# Designing a minibinder for a strand edge of L-carnitine dehydrogenase

How does a small protein hold on to an exposed β-strand? Backbone hydrogen bonds can align it, but water competes for them, so side chains must also suit the surrounding mix of aromatic, polar and charged groups. That is the problem this site on L-carnitine dehydrogenase from Gammaproteobacteria poses for an 82-residue minibinder.

Target: MNLPTYQTTVHPDWVDYNGHLRDAFYLLPCSYATDALMDVLGLGEQGRAATGHTLYTLEAHLNYLAEAKLGQVLEVRTQLLAHDRKRLHILHGLYRRDDDTLLAASEQMLINIDTASGRSAPFHPDVEARIAELAAEQAGLEPLPYHGRTIGLPVR

Starting binder: MKRIAYIQFLPEGSDEALMVIIPDEYVDEFYNALKEEFGVKSLEDVGKYFQNSKNFEEQKKVLEEILKDFPGAKLEVRPYRR

Folding the sequences together gives this model.
């Protein structure tokens, strides 16, 4: 299975008057990276129609590490931290492509939804098989150190 | 592990995106081909070219022609929500 990355250029609509990427728009490339992940897991447009399932984001935690500017090329790399029968625990690393600087990390919980009922459901067997394959390929891979954090003042 | 890159280009004034889906091993060569085509030296300037162009179909044709040199790559037109 091919692990997806997502790349795009910082858009004029995503920046403030100084040309700096706004905090809300660090998450948008991560959202598009999830769409790319869905494609390879069998939850692209055709797969969603066939299964009647989609993924919803339940929660996200972002760590902002560096600024990005208008026109810079961004790359999102996605790690699968854990999964169960209906959820994916993922970590996005958002990088500036030119110098490989980590700009932000987005830790998310995603849940599988049956679109007809609007309720959560176990992954379709074909999708679950691809998730298991991805999990096996990432076994032993060191995650970015920006997961499992809580917001609080640093402890010295 | 094999990787596949989803490279999104957002032409100015379009409600559609051009999505290049290309094996990761070709990404650097693909960007170099774009730099050469547009006569620019940086990835930032490649991105700015697409953001400043007003001709979606012309940009699509440029990408299609360049992608002929990259086995396994494809171009898709996808909805873009602003």
């Amino acid at each position: 299975m091919n692990l997806p990355t997502y790349q795009t250029t910082v858009h004029p609509d995503w920046v403030d008057y100084n040309g700096h990427l706004r905090d809300a728009f660090y998450l948008l490339p991560c959202s598009y990276a999830t769409d790319a992940l869905m494609d390879v897991l069998g939850l692209g447009e055709q797969g969603r129609a066939a299964t009647g399932h989609t993924l919803y984001t339940l929660e996200a935690h972002l760590n902002y590490l560096a600024e990005a500017k208008l026109g810079q090329v961004l790359e999102v790399r996605t790690q699968l931290l854990a999964h169960d029968r209906k959820r994916l625990h993922i970590l996005h690393g958002l990088y500036r492509r030119d110098d490989d600087t980590l700009l932000a990390a987005s830790e998310q919980m995603l849940i599988n939804i049956d679109t007809a009922s609007g309720r959560s459901a176990p992954f379709h067997p074909d999708v679950e098989a691809r998730i298991a394959e991805l999990a096996a390929e990432q076994a032993g891979l060191e995650p970015l150190p920006y997961h499992g954090r809580t917001i609080g003042l640093p402890v010295r | 592990m094999k990787r596949i890159a989803y490279i999104q280009f957002l032409p100015e004034g379009s409600d559609e995106a051009l999505m290049v889906i290309i094996p990761d091993e070709y990404v650097d060569e693909f960007y170099n081909a774009l730099k050469e085509e547009f006569g620019v030296k940086s990835l930032e300037d490649v991105g700015k070219y697409f953001q400043n162009s007003k001709n979606f179909e012309e940009q699509k044709k440029v990408l299609e022609e360049i992608l002929k040199d990259f086995p396994g790559a494809k171009l898709e037109v996808r909805p873009y929500r602003r």

All structures and binding effects here are computed rather than measured, and may be mistaken.

The binder's first strand pairs with target residues Leu3 to Gln7, while its helices lie near target Val73 and Arg97. Each design edits the baseline, meaning the best binder so far. Both chains have a Tyr6, so take care: residues belong to the binder unless marked as the target's.

## Ala5Tyr and Gln51Glu

What is predicted for binding with Ala5Tyr and Gln51Glu? Decline. On the first strand, Tyr5 rests against target Thr5 and Gln7, which alanine only grazes. On the second helix, however, Glu51 loses glutamine's hydrogen bond to the backbone of target Val10. A carboxylate cannot donate such a bond, which may outweigh the added packing.

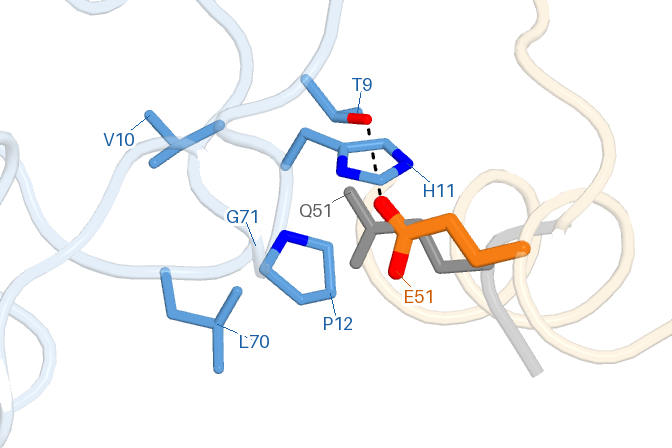
Gln51Glu near target Val10 and Pro12, with the old side chain gray, the new one orange and target residues blue. These views use one predicted model apiece and draw its polar contacts as dashes; some don't hold up in repeat predictions, and the text doesn't count them.

## Ile4Ala and Tyr6Asn

What do Ile4Ala and Tyr6Asn do to predicted affinity? They lower it sharply. Ala4 gives up isoleucine's packing against target Asn2 and Pro4, along with its backbone pairing. Asn6 stays paired but no longer reaches target Pro4, Ala36 or Asp39. Shrinking both side chains probably removes support that holds the strand in place.

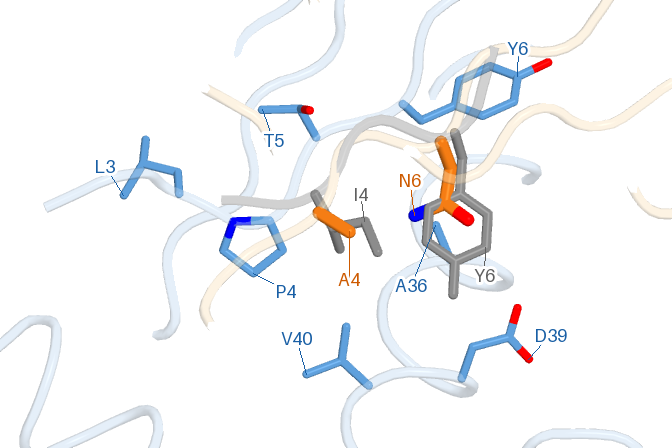
Tyr6Asn and Ile4Ala near target Pro4, Tyr6 and Asp39.

## Tyr6Glu and Leu43Gln

Are Tyr6Glu and Leu43Gln worth making? Probably not; binding is predicted to fall. Tyr6 donates a hydrogen bond to target Asp39, whereas Glu6 brings a like charge beside it, a plausible source of repulsion. On the second helix, Gln43 trades contact with target Val73 for a hydrogen bond to target Arg97, whose separate effect is hidden here.

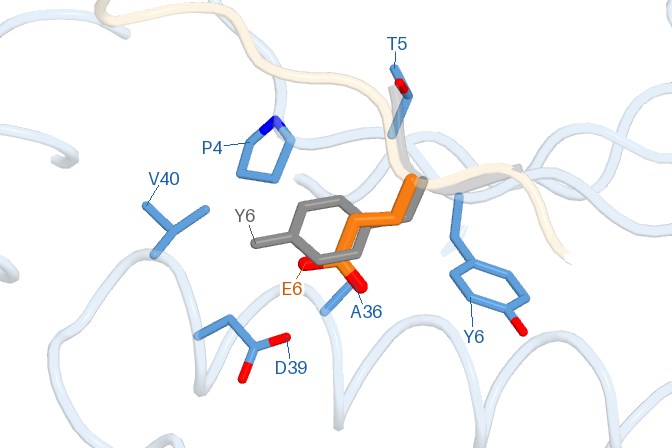
Tyr6Glu near target Ala36 and Asp39.

## Pro23Glu and Leu43Glu

Which word describes predicted binding with Pro23Glu and Leu43Glu? Improvement. Where leucine leans on target Val73, Glu43 forms a salt bridge with target Arg97, and elsewhere Glu12 settles against target His11 and Pro12. Position 23, on the second strand, makes no lasting contact either way. Charge pairing is the likeliest explanation, though neither edit is tested alone. Both enter the baseline.

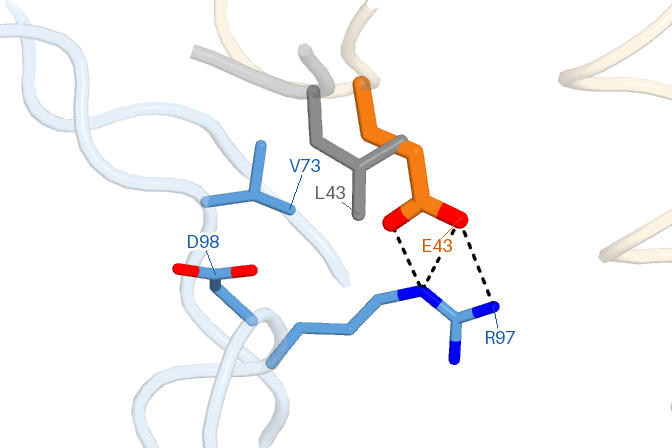
Leu43Glu near target Val73, Arg97 and Asp98.

## Tyr6Ile and Leu10His

How does modelled affinity respond to Tyr6Ile and Leu10His? It drops steeply. Ile6 keeps the backbone pairing but loses contact with target Pro4 and the hydrogen bond to target Asp39. In the following loop, His10 stays against target His11 and adds a hydrogen bond to target Thr8. Either edit could contribute, but hydrophobic bulk seems a poor substitute for tyrosine's reach and hydroxyl.

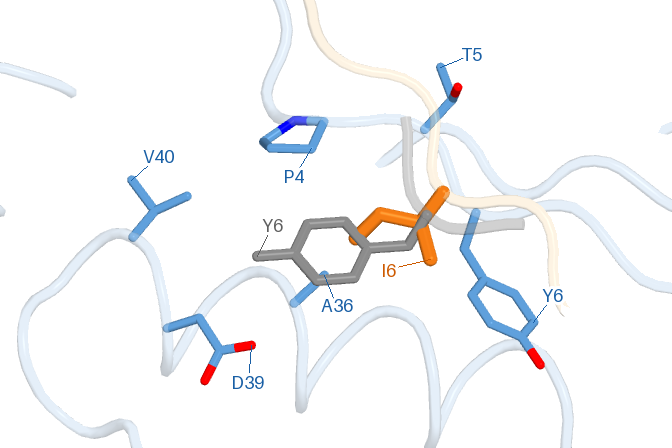
Tyr6Ile near target Pro4, Ala36 and Asp39.

## Lys2Gln and Gln8Leu

Should we adopt Lys2Gln and Gln8Leu? Probably not, as weaker binding is expected. Gln2 merely brushes target Asn2, where lysine has no stable partner. On the first strand, Leu8 still lies against target Tyr6 and Tyr32, but cannot make glutamine's side-chain hydrogen bonds to target Tyr6 and Thr8. Those hydroxyl-bearing residues may prefer a polar neighbour.

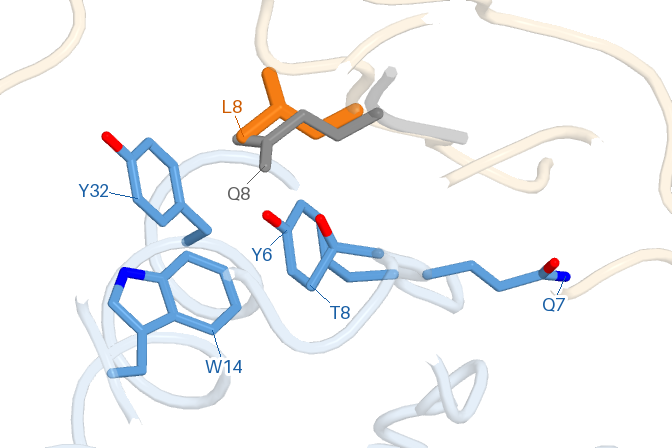
Gln8Leu near target Tyr6, Thr8 and Tyr32.

## Glu12Asp

What binding consequence is predicted for Glu12Asp? Essentially none. Glu12 lies in a loop against target His11 and Pro12, while the shorter aspartate keeps the charge and only skims that histidine. This packing apparently contributes little. The baseline keeps Glu12.

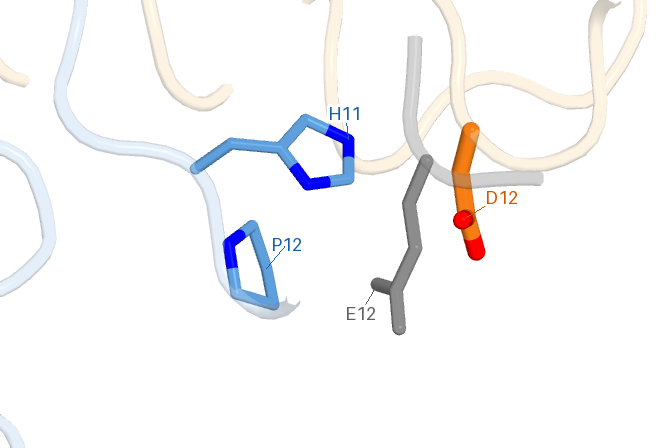
Glu12Asp near target His11 and Pro12.

## Leu10Lys

What does Leu10Lys do to computed affinity? It lowers it. Leucine sits against the ring of target His11, which lysine hardly meets. The nearby Glu12 contacts also go, as does the hydrogen bond from Tyr6 to target Asp39. Lysine's charged tip may favor water, loosening this loop.

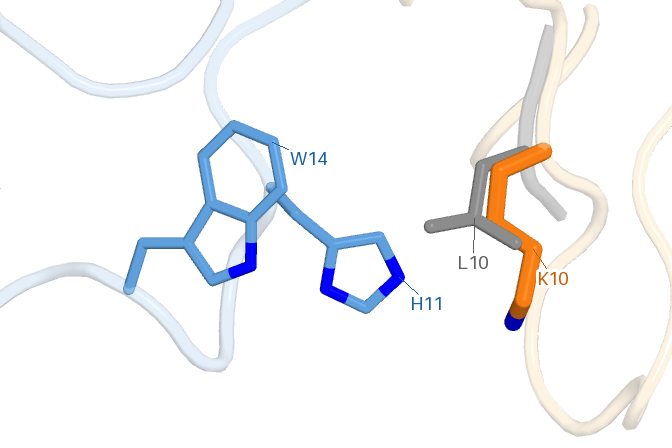
Leu10Lys near target His11 and Trp14.

## Met1Ile and Pro11Glu

Is there a case for Met1Ile with Pro11Glu? Not for binding; no real change is expected. Ile1 turns methionine's packing against target Met1 into a glancing contact, and loop position 11 only grazes target His11 with either side chain. Little seems to be at stake in these swaps, and neither is kept.

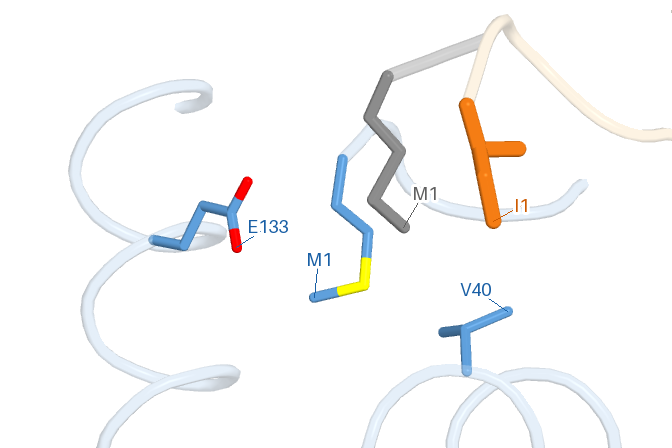
Met1Ile near target Met1, Val40 and Glu133.

## Glu43Asn and Gly47Ile

How would you sum up binding with Glu43Asn and Gly47Ile? A large predicted decline. Short, neutral Asn43 loses the salt bridge to target Arg97. One helical turn away, Ile47 presses against target Thr9, which glycine scarcely contacts, and Lys48 leaves target Gly71. The missing charge pair is a likely cost, and added bulk may also displace the helix.

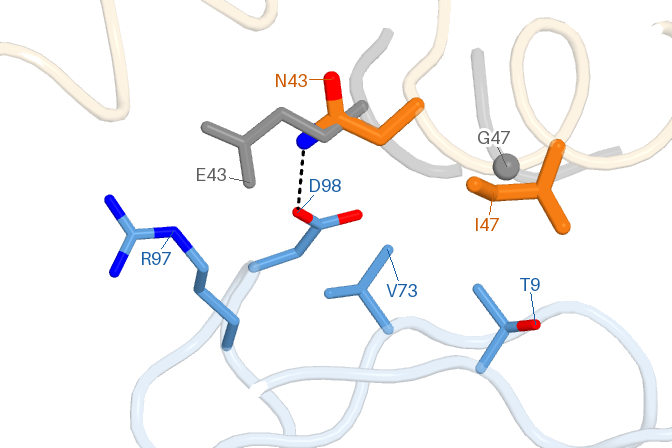
Glu43Asn and Gly47Ile near target Thr9, Val73 and Arg97.

## Met1Gln

Which way does Met1Gln move predicted affinity? Up. Instead of resting on target Met1, the first residue now hydrogen-bonds to target Glu137 and makes a backbone hydrogen bond with target Asn2. An amide can donate to a carboxylate as methionine cannot, which plausibly explains the gain. Gln1 joins the baseline.

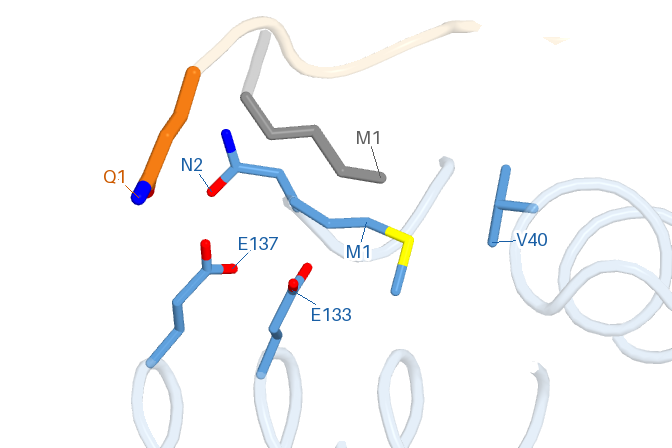
Met1Gln near target Met1, Asn2 and Glu137.

## Glu43Gln

Is Glu43Gln worthwhile? Probably not; the prediction is weaker binding. Glutamine has nearly the same shape and still reaches target Arg97, but a neutral hydrogen bond replaces the salt bridge. Gln1 also loses its bond to target Glu137. This single edit is our clearest evidence that charge matters at position 43.

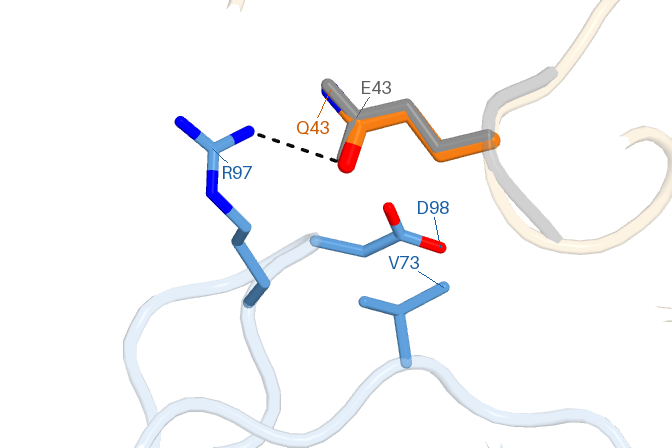
Glu43Gln near target Val73, Arg97 and Asp98.

## Arg3Phe

What is expected for binding with Arg3Phe? Decline. Just before the first strand, arginine contacts target Asn2 and Thr5, and phenylalanine retains only the former. Gln1 loses its hydrogen bonds to target Asn2 and Glu137 too, suggesting that the rigid ring unsettles the binder's N-terminus.

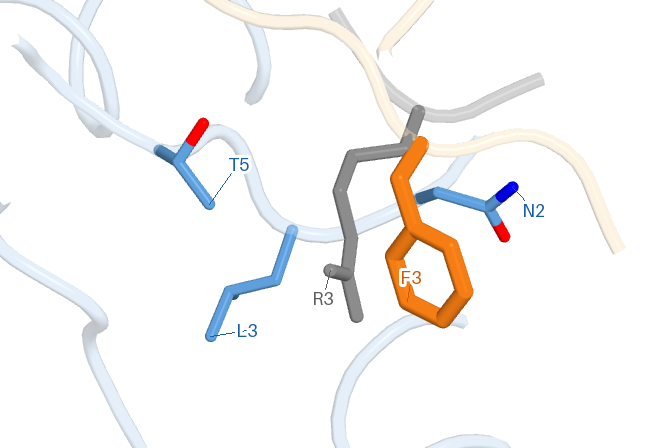
Arg3Phe near target Asn2, Leu3 and Thr5.

## Tyr6Phe and Gln51Asn

What happens to modelled affinity with Tyr6Phe and Gln51Asn? It falls. Phe6 preserves the ring's packing and adds target Val40, but has no hydroxyl for target Asp39. The shorter Asn51 loses glutamine's hydrogen bonds to the backbone of target Thr9 and Val10. Both conservative edits remove polar contacts, so either could be responsible.

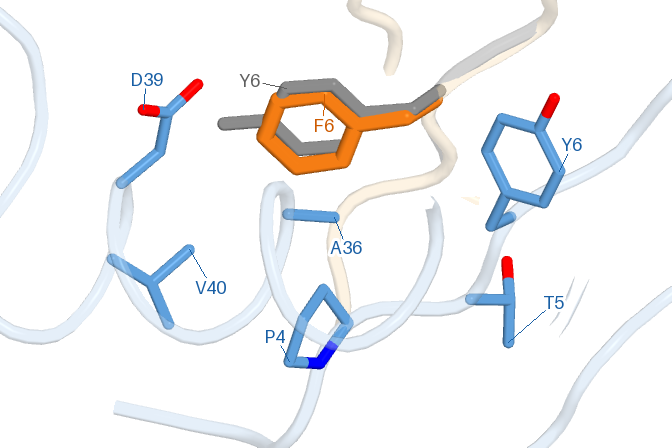
Tyr6Phe near target Pro4, Asp39 and Val40.

## Gln8Ile

Would you make Gln8Ile? Probably not; binding is predicted to fall a long way. Ile8 keeps its backbone pairing but loses the hydrogen bonds to target Tyr6 and Thr8 and, unlike leucine, the contact with target Tyr32. The binder's Tyr6 also loses its bond to target Asp39. Branching close to the backbone may compound the cost of removing the amide.

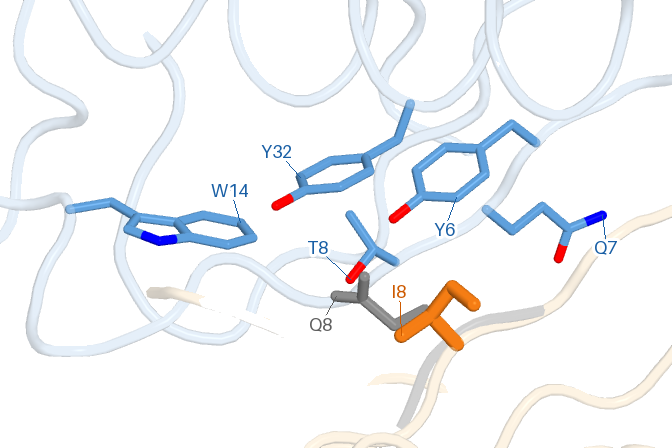
Gln8Ile near target Tyr6, Thr8 and Tyr32.

## Gln1Met and Glu44Phe

What is the short verdict on Gln1Met with Glu44Phe? A steep decline in predicted binding. Met1 touches target Leu3 and Glu137 without glutamine's hydrogen bonds. On the second helix, Phe44 adds target Leu70 to existing contacts with target Gly71 and Gln72, while Lys48 leaves that glycine. Undoing Met1Gln probably costs something, but the contacts do not fully explain so large a loss.

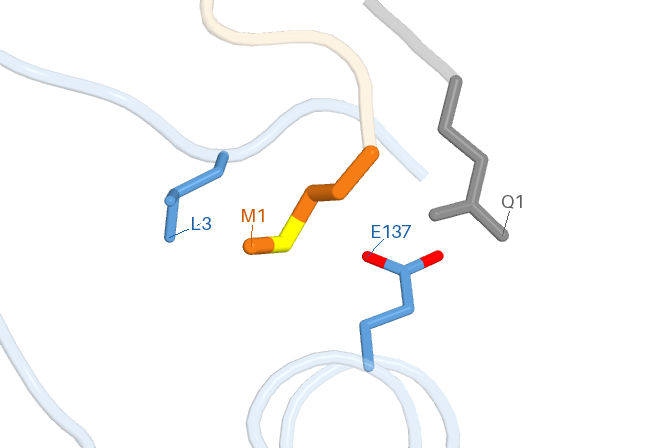
Gln1Met near target Leu3 and Glu137, with the old binder laid onto the new pose.

## Ala5Gln and Val27Glu

What do Ala5Gln and Val27Glu do to expected affinity? They lower it. Both replace marginal contacts: Gln5 hydrogen-bonds to target Thr5 and Gln7, and Glu27, on the first helix, engages target Gln7 and Arg97. But its salt bridge to that arginine comes with the loss of Asp28's, and it sits near target Glu75. The design may simply exchange one bridge for another while adding repulsion.

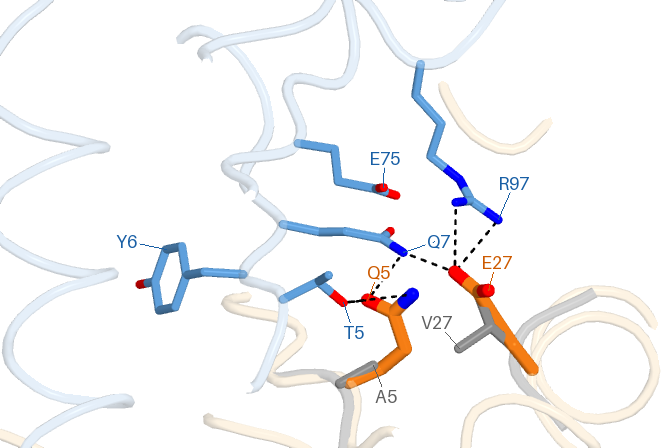
Val27Glu and Ala5Gln near target Thr5, Gln7, Glu75 and Arg97.

## Asp45Glu and Tyr80Ile

Are Asp45Glu and Tyr80Ile worth making? Probably, yes; a gain in binding is predicted. Position 45, on the second helix, has no persistent target contact before or after. In the C-terminal loop, Ile80 stays against target Tyr32 but gives up tyrosine's hydrogen bond to target Trp14, while Arg81 gains a backbone hydrogen bond with target Tyr32. Gln1 loses its bond to target Glu137. The tail may seat better, though the contacts leave the cause uncertain. Both edits are kept.

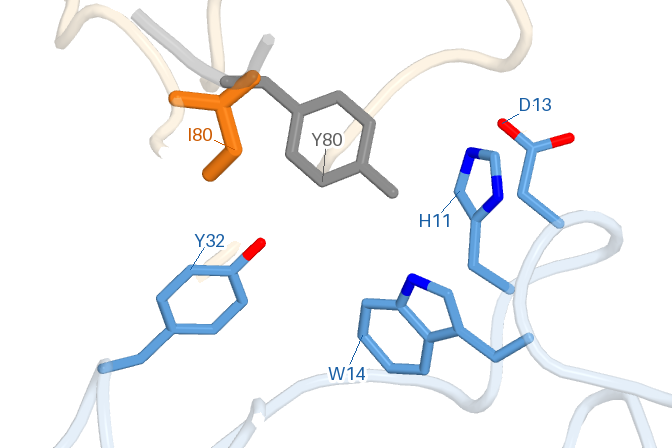
Tyr80Ile near target Trp14 and Tyr32.

## What this target wants from a binder

The best design carries Met1Gln, Pro23Glu, Leu43Glu, Asp45Glu and Tyr80Ile, and is predicted to bind far better than the start, with a confidently modelled interface.

Final binder: QKRIAYIQFLPEGSDEALMVIIEDEYVDEFYNALKEEFGVKSEEEVGKYFQNSKNFEEQKKVLEEILKDFPGAKLEVRPIRR

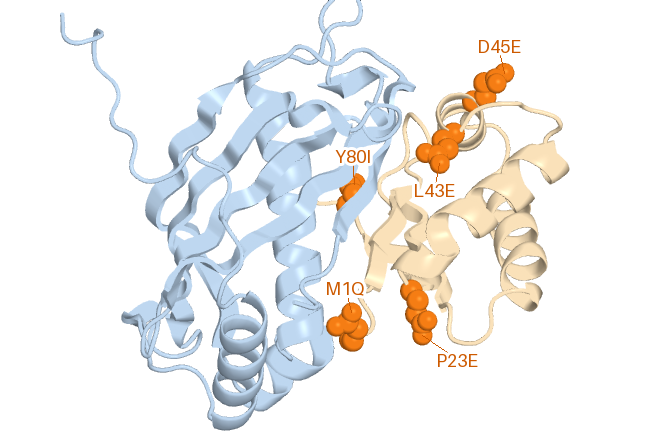
The final complex, with the target pale blue, the binder pale orange and side chains that differ from the start as orange spheres.

The predictions favor a paired first strand that combines packing with side-chain hydrogen bonds: Ile4, Tyr6 reaching target Asp39, and Gln8 meeting target Tyr6 and Thr8. Every design replacing Tyr6 fares worse, although each includes another edit, and so do both with a hydrophobic residue at position 8.

Around that strand, they favor glutamate at 43 sharing target Arg97 with Asp28, leucine at 10 against target His11, arginine at 3, and probably a full-length glutamine at 51 to reach the target backbone. Glutamine beats methionine at position 1, though its contacts do not persist in the final model. At the other end, Ile80 meets target Tyr32, while Arg78, Arg81 and Arg82 pair with target Asp39, Asp35 and Asp13, respectively.

They disfavor neutralizing Glu43, putting lysine at 10, and placing acids beside target Asp39 or Glu75. Designs that add bulk at 5, 44 or 47 also lose ground, always alongside a second edit, so a new contact is best judged together with whatever the design gives up.